The binder covers a mostly beta-strand surface on a nuclear transport factor 2 family protein from Agromyces. This surface offers a strand edge with free backbone groups, exposed aromatic rings and a scattering of charged side chains. All structures and changes in binding described here are computational predictions, with no laboratory measurement behind them.

Target sequence: MNRNSTTSEHPVVAKAMEAMAAHDARSLAALFADLGSVEDENERHIGARAIRRWFAATPPIEHELLREYAFGPEVELVARAHGDYPQSPLSFRYRFTIDGERIRTLRISLL

Starting binder sequence: SAEPPEVTFRIVGPPKNLKERIQMVREMIELMERALKQGPSPETEEQLEELRAELAELLEEARAQ

In silico complex, binder last:
Amino acid sequence: MNRNSTTSEHPVVAKAMEAMAAHDARSLAALFADLGSVEDENERHIGARAIRRWFAATPPIEHELLREYAFGPEVELVARAHGDYPQSPLSFRYRFTIDGERIRTLRISLL
Amino acid sequence: SAEPPEVTFRIVGPPKNLKERIQMVREMIELMERALKQGPSPETEEQLEELRAELAELLEEARAQ
Repeated sequence: MNRNSTTSEHPVVAKAMEAMAAHDARSLAALFADLGSVEDENERHIGARAIRRWFAATPPIEHELLREYAFGPEVELVARAHGDYPQSPLSFRYRFTIDGERIRTLRISLL
Repeated sequence: SAEPPEVTFRIVGPPKNLKERIQMVREMIELMERALKQGPSPETEEQLEELRAELAELLEEARAQ
């Protein structure tokens, strides 16, 4: 009963979610294309160093994948996030734009 | 020569109640609308029409509660 399919069917997205679950900023940033970016809380973090800094400042969050959508180069996850913040759990939308085997952009927004 | 992109949905955690089902259907509608802005697709238009009909039914059910 502990086995589930909480992993994205797109390999680079699955690796990103694994890096986030491990709170591994270096592994996460390495998945992005050159000058790739994360947009979170209306701030954009461009490039590996900025992405590492951004994620290192993010508290550990446990994700429960609910839905995965795909269209062209876009993969969108909706996940329930459990973390150390007052409104936990909240549902977030993770919108990845894929470029080959790398992430070009990740946009995170609250549902 | 290039194939049009397909829209796919995968439900990992099924909705547990009416509110969650409404949210899921809204998400699907938004995705279909984005896809149509990038190009016409009769298949996507048909799916969108079906989703809009489902949303209307779910909203009516929510009002009855």

The binder is a 65-residue miniprotein with a short strand and two helices. Its backbone at T8, R10, V12 and G13 hydrogen bonds to the target's A70, E68 and L66, while its first helix lies across the target's R67, Y69 and F71. Every swap is in the binder, and each design is compared with the parent sequence, meaning the best one up to that point.

The first design swaps F to N at position 9, in the binder's strand, where the phenyl ring rests on the target's Y69. It ranks far worse than the parent sequence. No reliable bound arrangement is predicted, so new contacts cannot be read. A small polar amide is probably a poor substitute for a hydrophobic group against the tyrosine.

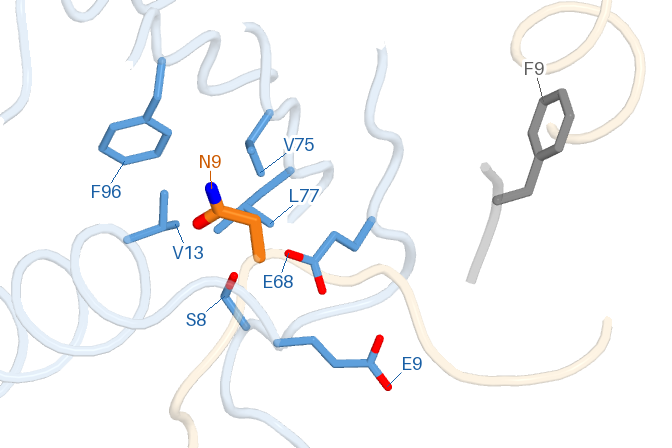
F to N at position 9, laid onto the parent's pose near target E9 and E68, with the old side chain gray, the new one orange and target residues blue. Each close-up shows one of several predicted models, with close polar atoms joined by dashes; the discussion ignores those that don't recur across predictions.

Next comes G to E at position 13, in the loop after the strand, where glycine offers only a backbone hydrogen bond to the target's L66. This design ranks better and becomes the parent sequence. The glutamate keeps that bond, lies against L66 and forms a salt bridge with the target's R80. These additions seem to outweigh having the target's like-charged E64 nearby.

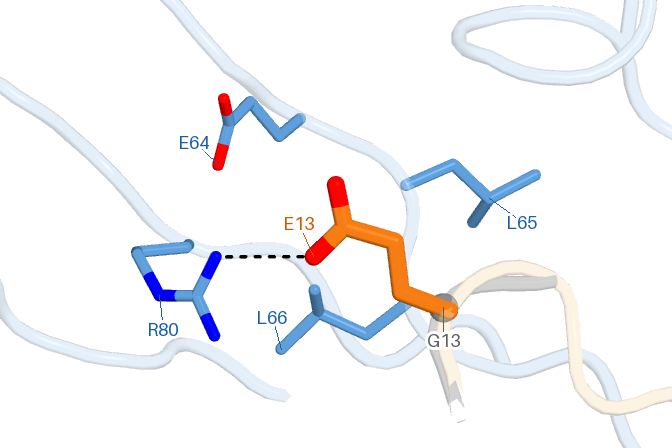
G to E at position 13, with target E64, L66 and R80.

In the first helix, L to A at position 31 shortens a side chain that leans on the target's Y69. The ranking is worse. Alanine still reaches Y69, and the binder's E27 and R34 pick up contacts with the target's V78 and F71, respectively. Even so, a lone methyl group likely fills the space beside the ring too poorly.

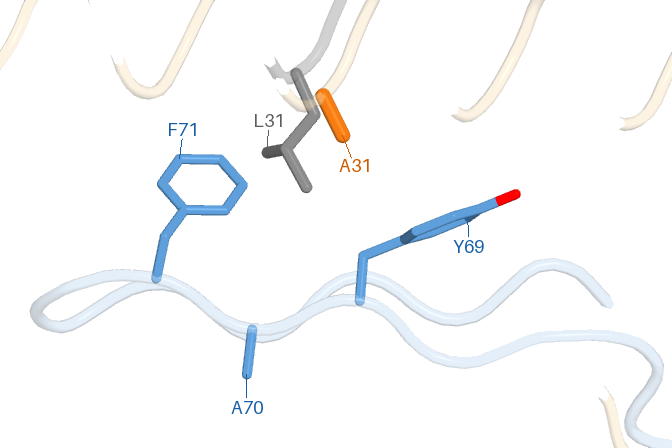
L to A at position 31, with target Y69, A70 and F71.

One design combines V to I at position 12, E to K at position 13 and E to I at position 30. In the parent sequence, V12 touches the target's L65 and L66, E13 meets L66 and R80, and E30 pairs with R93. The ranking is essentially unchanged, and the swaps are dropped. I12 adds a contact with the target's R67, K13 stays against L66 while taking E64 as its salt-bridge partner, and I30 loses hold of the target. With an acid and a base both nearby, position 13 may accept either charge, though gains and losses could be cancelling.

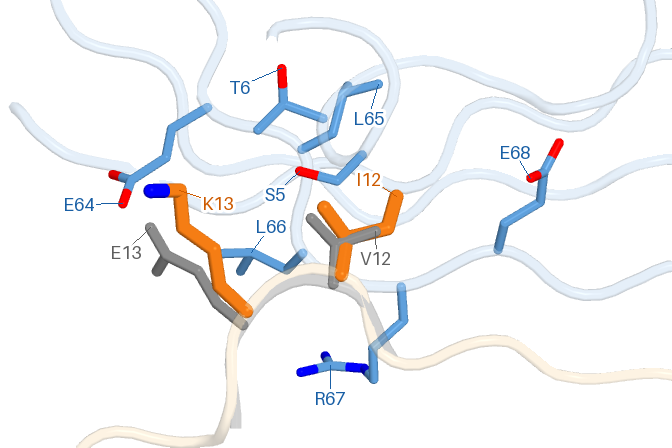
V to I at position 12 and E to K at position 13, with target E64, L65, L66 and R67.

F to P at position 9 replaces the ring that sits against the target's Y69. The result ranks far worse, and the prediction settles on no dependable complex. Proline lacks a backbone NH and fits badly in most strands, so it plausibly disturbs the strand pairing as well as removing the ring.

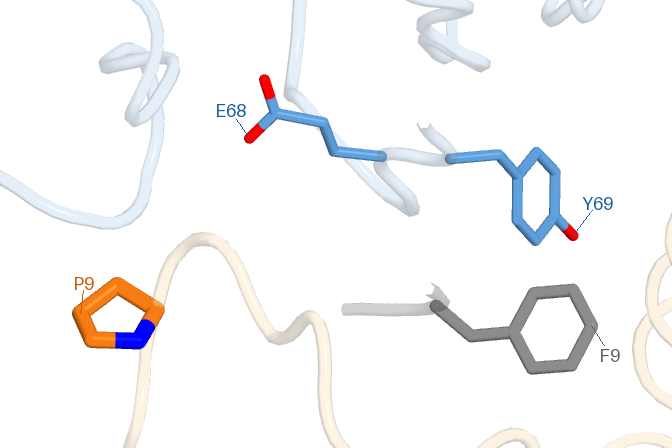
F to P at position 9, laid onto the parent's pose beside target E68 and Y69.

Another design makes A to P at position 2, M to V at position 24 and M to L at position 32. Of the old residues, only M24 touches the target consistently, at R67. Together the swaps rank better, and all three enter the parent sequence. V24 keeps the contact, the binder's I11 now meets R67 too, and P2 and L32 make no lasting contact. Closer packing around the arginine or a steadier binder fold could be responsible, but no single swap can be credited.

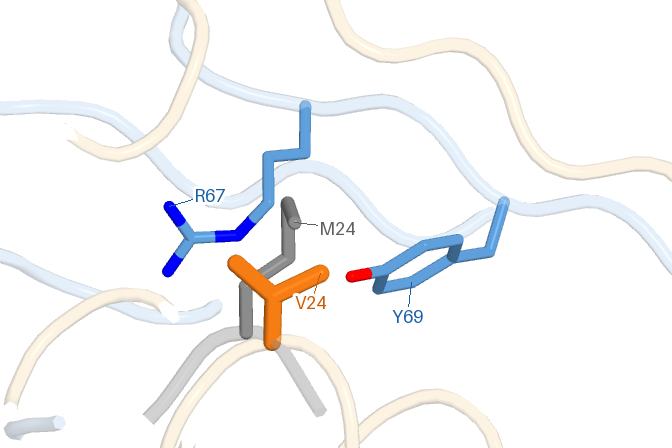
M to V at position 24, with target R67 and Y69.

V to Y at position 7, F to Y at position 9 and E to Y at position 27 arrive together. V7 lies on the target's F71 and F9 on Y69, while E27 forms a salt bridge with R67 and both touches and hydrogen bonds to Y69. This combination ranks far worse. Its placement on the target is too uncertain to give contacts. Crowding by the tyrosines and loss of the salt bridge are both possible causes.

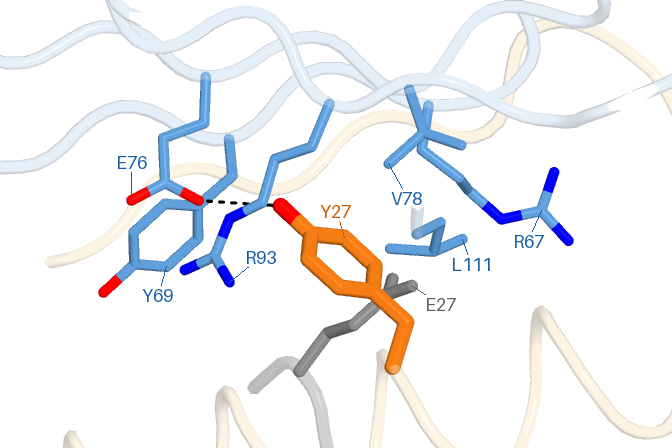
E to Y at position 27, with target R67, Y69, E76 and V78.

The next design has R to K at position 10, E to V at position 30 and R to K at position 34. The old residues all form salt bridges: R10 with the target's E9 and E68, E30 with R93, and R34 with E74 and E76. It ranks worse than the parent sequence. K10 keeps only the bridge to E9, K34 keeps only the one to E74 while touching F71, and V30 has no regular partner. The binder's Q23 also loses contact with the target's L111. The thinner charge network is a likely cause, though the swaps cannot be separated here.

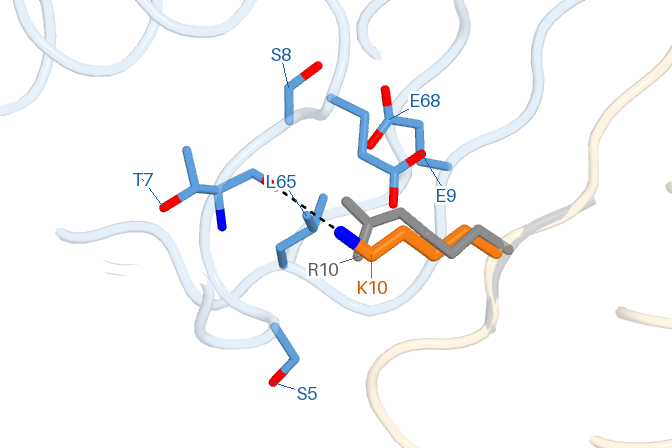
R to K at position 10, with target T7, E9 and E68.

With F to I at position 9, the ring against the target's Y69 gives way to a branched aliphatic group. This design ranks level with the parent sequence, which keeps F9. Isoleucine maintains the Y69 contact. Set beside the asparagine and proline results, this suggests that the site needs a hydrophobic residue suited to a strand, and that it need not be aromatic.

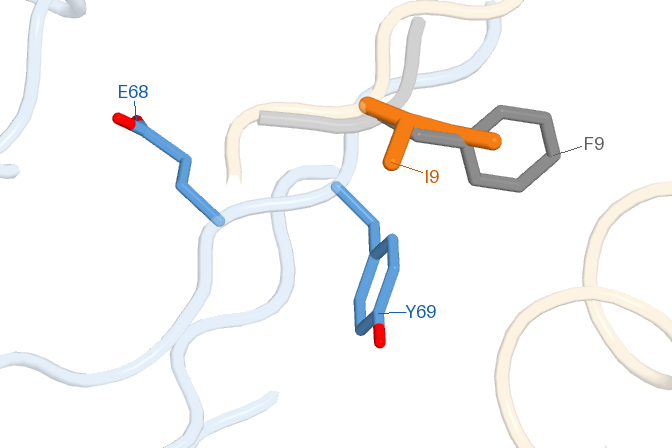
F to I at position 9, with target E68 and Y69.

A to E at position 35 changes a small helix residue that sits against the target's F71. The design ranks far worse. Glutamate still touches F71, so the contacts alone do not explain the drop. Most likely a larger, charged group is costly to bury against the phenyl ring.

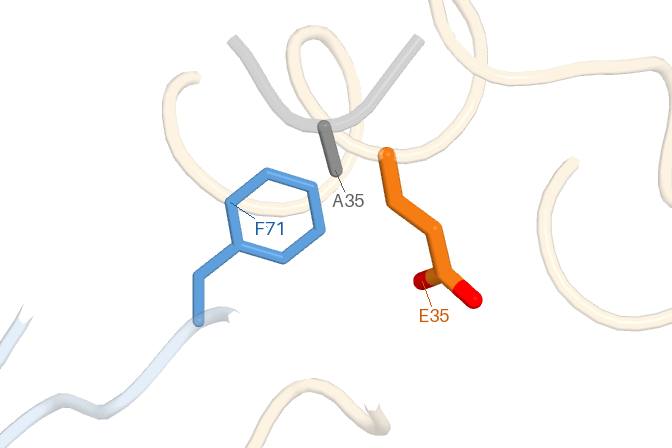
A to E at position 35, with target F71.

L to V at position 31 alters a residue that by now touches both Y69 and F71 on the target. It ranks better, and the parent sequence takes the valine. V31 keeps both contacts, and the binder's R34 comes to rest on F71. That added contact also appears with alanine at position 31, so it is unlikely to be the whole reason. Valine may be a good intermediate size, more compact than leucine but filling more space than alanine.

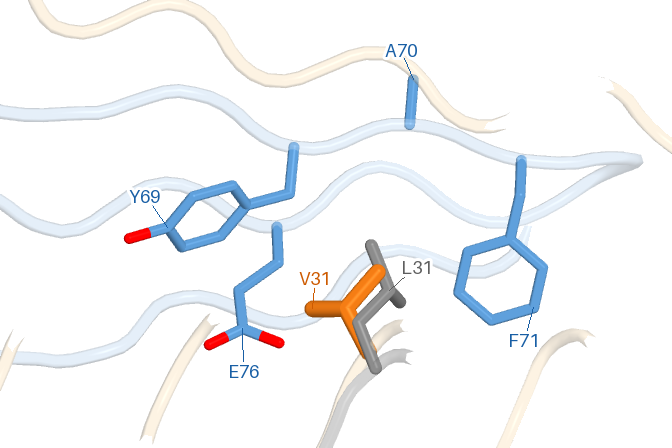
L to V at position 31, with target Y69, F71 and E76.

R to K at position 10 is then made alone. The arginine lies against the target's E9 and E68, forms salt bridges with both and hydrogen bonds to the backbone of T7. With lysine, the design ranks worse. K10 retains most of these contacts and adds a hydrogen bond to the backbone of the target's S5, but the E68 salt bridge again disappears. Arginine's broad guanidinium group appears better able to engage two carboxylates at once.

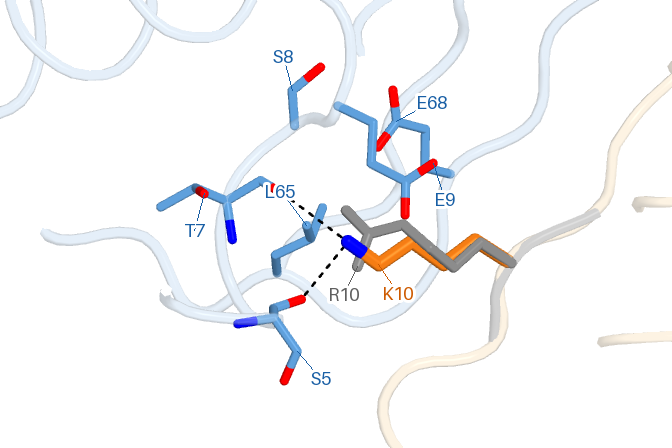
R to K at position 10, with target S5, T7, E9 and E68.

M to Q at position 28, Q to A at position 38 and A to F at position 62 form another design. M28 only grazes the target's Y69, Q38 rests on F71, and A62, in the second helix, has no regular contact. The ranking holds about steady, so none is kept. Q28 meets Y69 more fully, A38 hardly reaches F71, and F62 stays off the interface. These shifts may be minor or may offset each other.

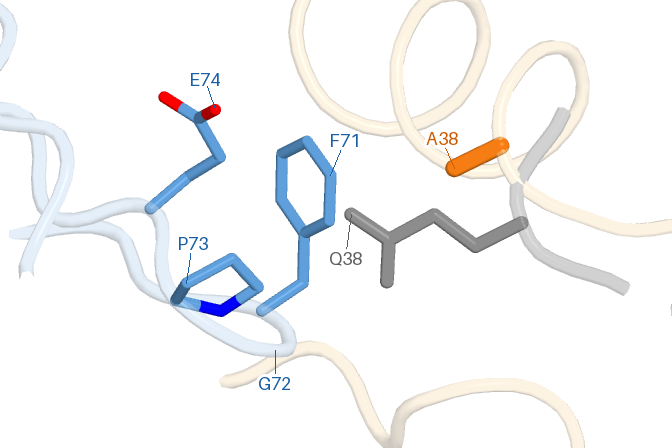
Q to A at position 38, with target F71, G72, P73 and E74.

K to A at position 37 removes a charge from the first helix, at a site with no lasting target contact. The design ranks much like the parent sequence and is set aside. Alanine finds no partner either, as expected for a position outside the interface.

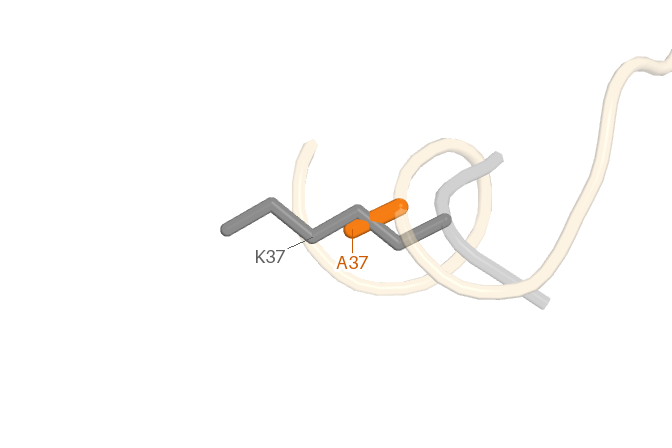
K to A at position 37, with no target residue close enough to draw.

E to K at position 6 reverses the charge of a loop residue that only brushes the target's A70, F71 and G72. Again the ranking hardly moves, and the parent sequence stands. Lysine brushes the same uncharged residues, which probably give it little reason to differ from glutamate.

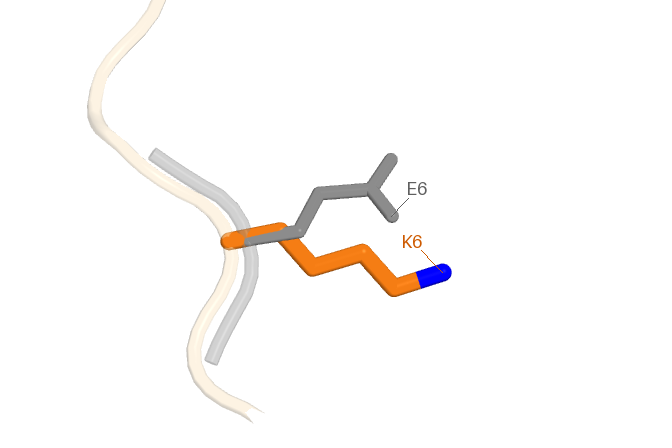
E to K at position 6, with no target residue near enough to be shown.

A further design joins Q to A at position 38, A to G at position 53 and E to R at position 57. Q38 lies against the target's F71, while the other two sit in the second helix without consistent contacts. It ranks about the same and is not carried forward. A38 largely lets go of F71, and G53 and R57 gain nothing. Two level results with A38 hint that this contact is dispensable, although both include other swaps.

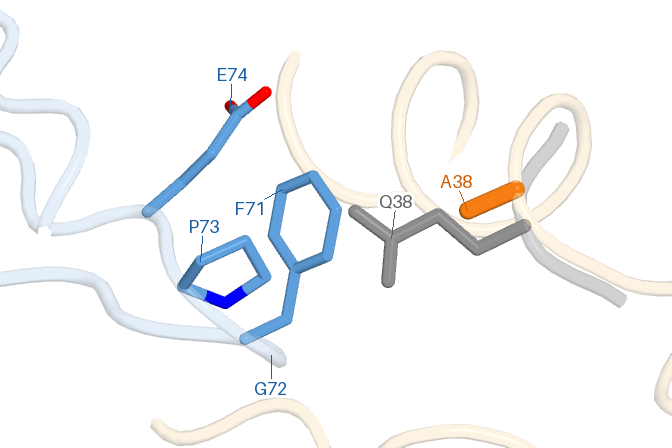
Q to A at position 38, near target F71, G72, P73 and E74.

The best design overall is the one that introduces valine at position 31. It carries A to P at position 2, G to E at position 13, M to V at position 24, L to V at position 31 and M to L at position 32. It ranks far better than the starting binder, and its interface is predicted with confidence.

Final binder sequence: SPEPPEVTFRIVEPPKNLKERIQVVREMIEVLERALKQGPSPETEEQLEELRAELAELLEEARAQ

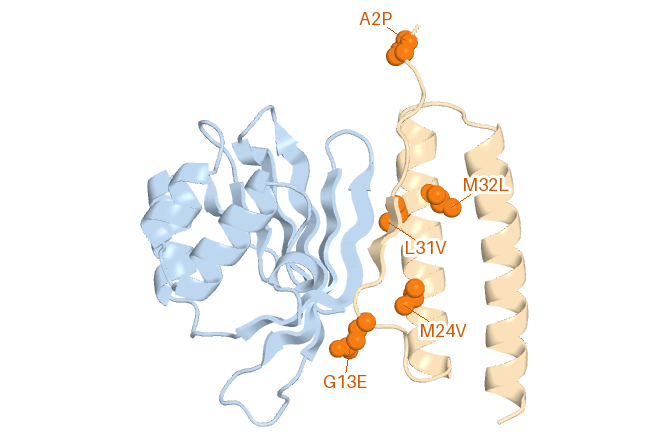
The final complex, with the target pale blue, the binder pale orange and side chains that differ from the start as orange spheres.

For this target, the predictions favor a binder that pairs its backbone with the target's L66, E68 and A70 and covers Y69 and F71 with well-fitted hydrophobic groups. On the binder, that means F or I at position 9, V in preference to L or A at position 31, and the small A at position 35. Around this core, they favor R at position 10 to bridge the target's E9 and E68, and a long charged residue at position 13, with E the best supported. The final model also pairs the binder's E27 with the target's R67, E30 with R93, and R34 with E74 and E76, and places V24 against R67, but none of these is tested alone. Positions 6 and 37 and the second-helix sites tried appear to matter little. The swaps predicted to be worth avoiding are N or P at position 9, K at position 10, A at position 31, E at position 35, and tyrosines at positions 7, 9 and 27 together.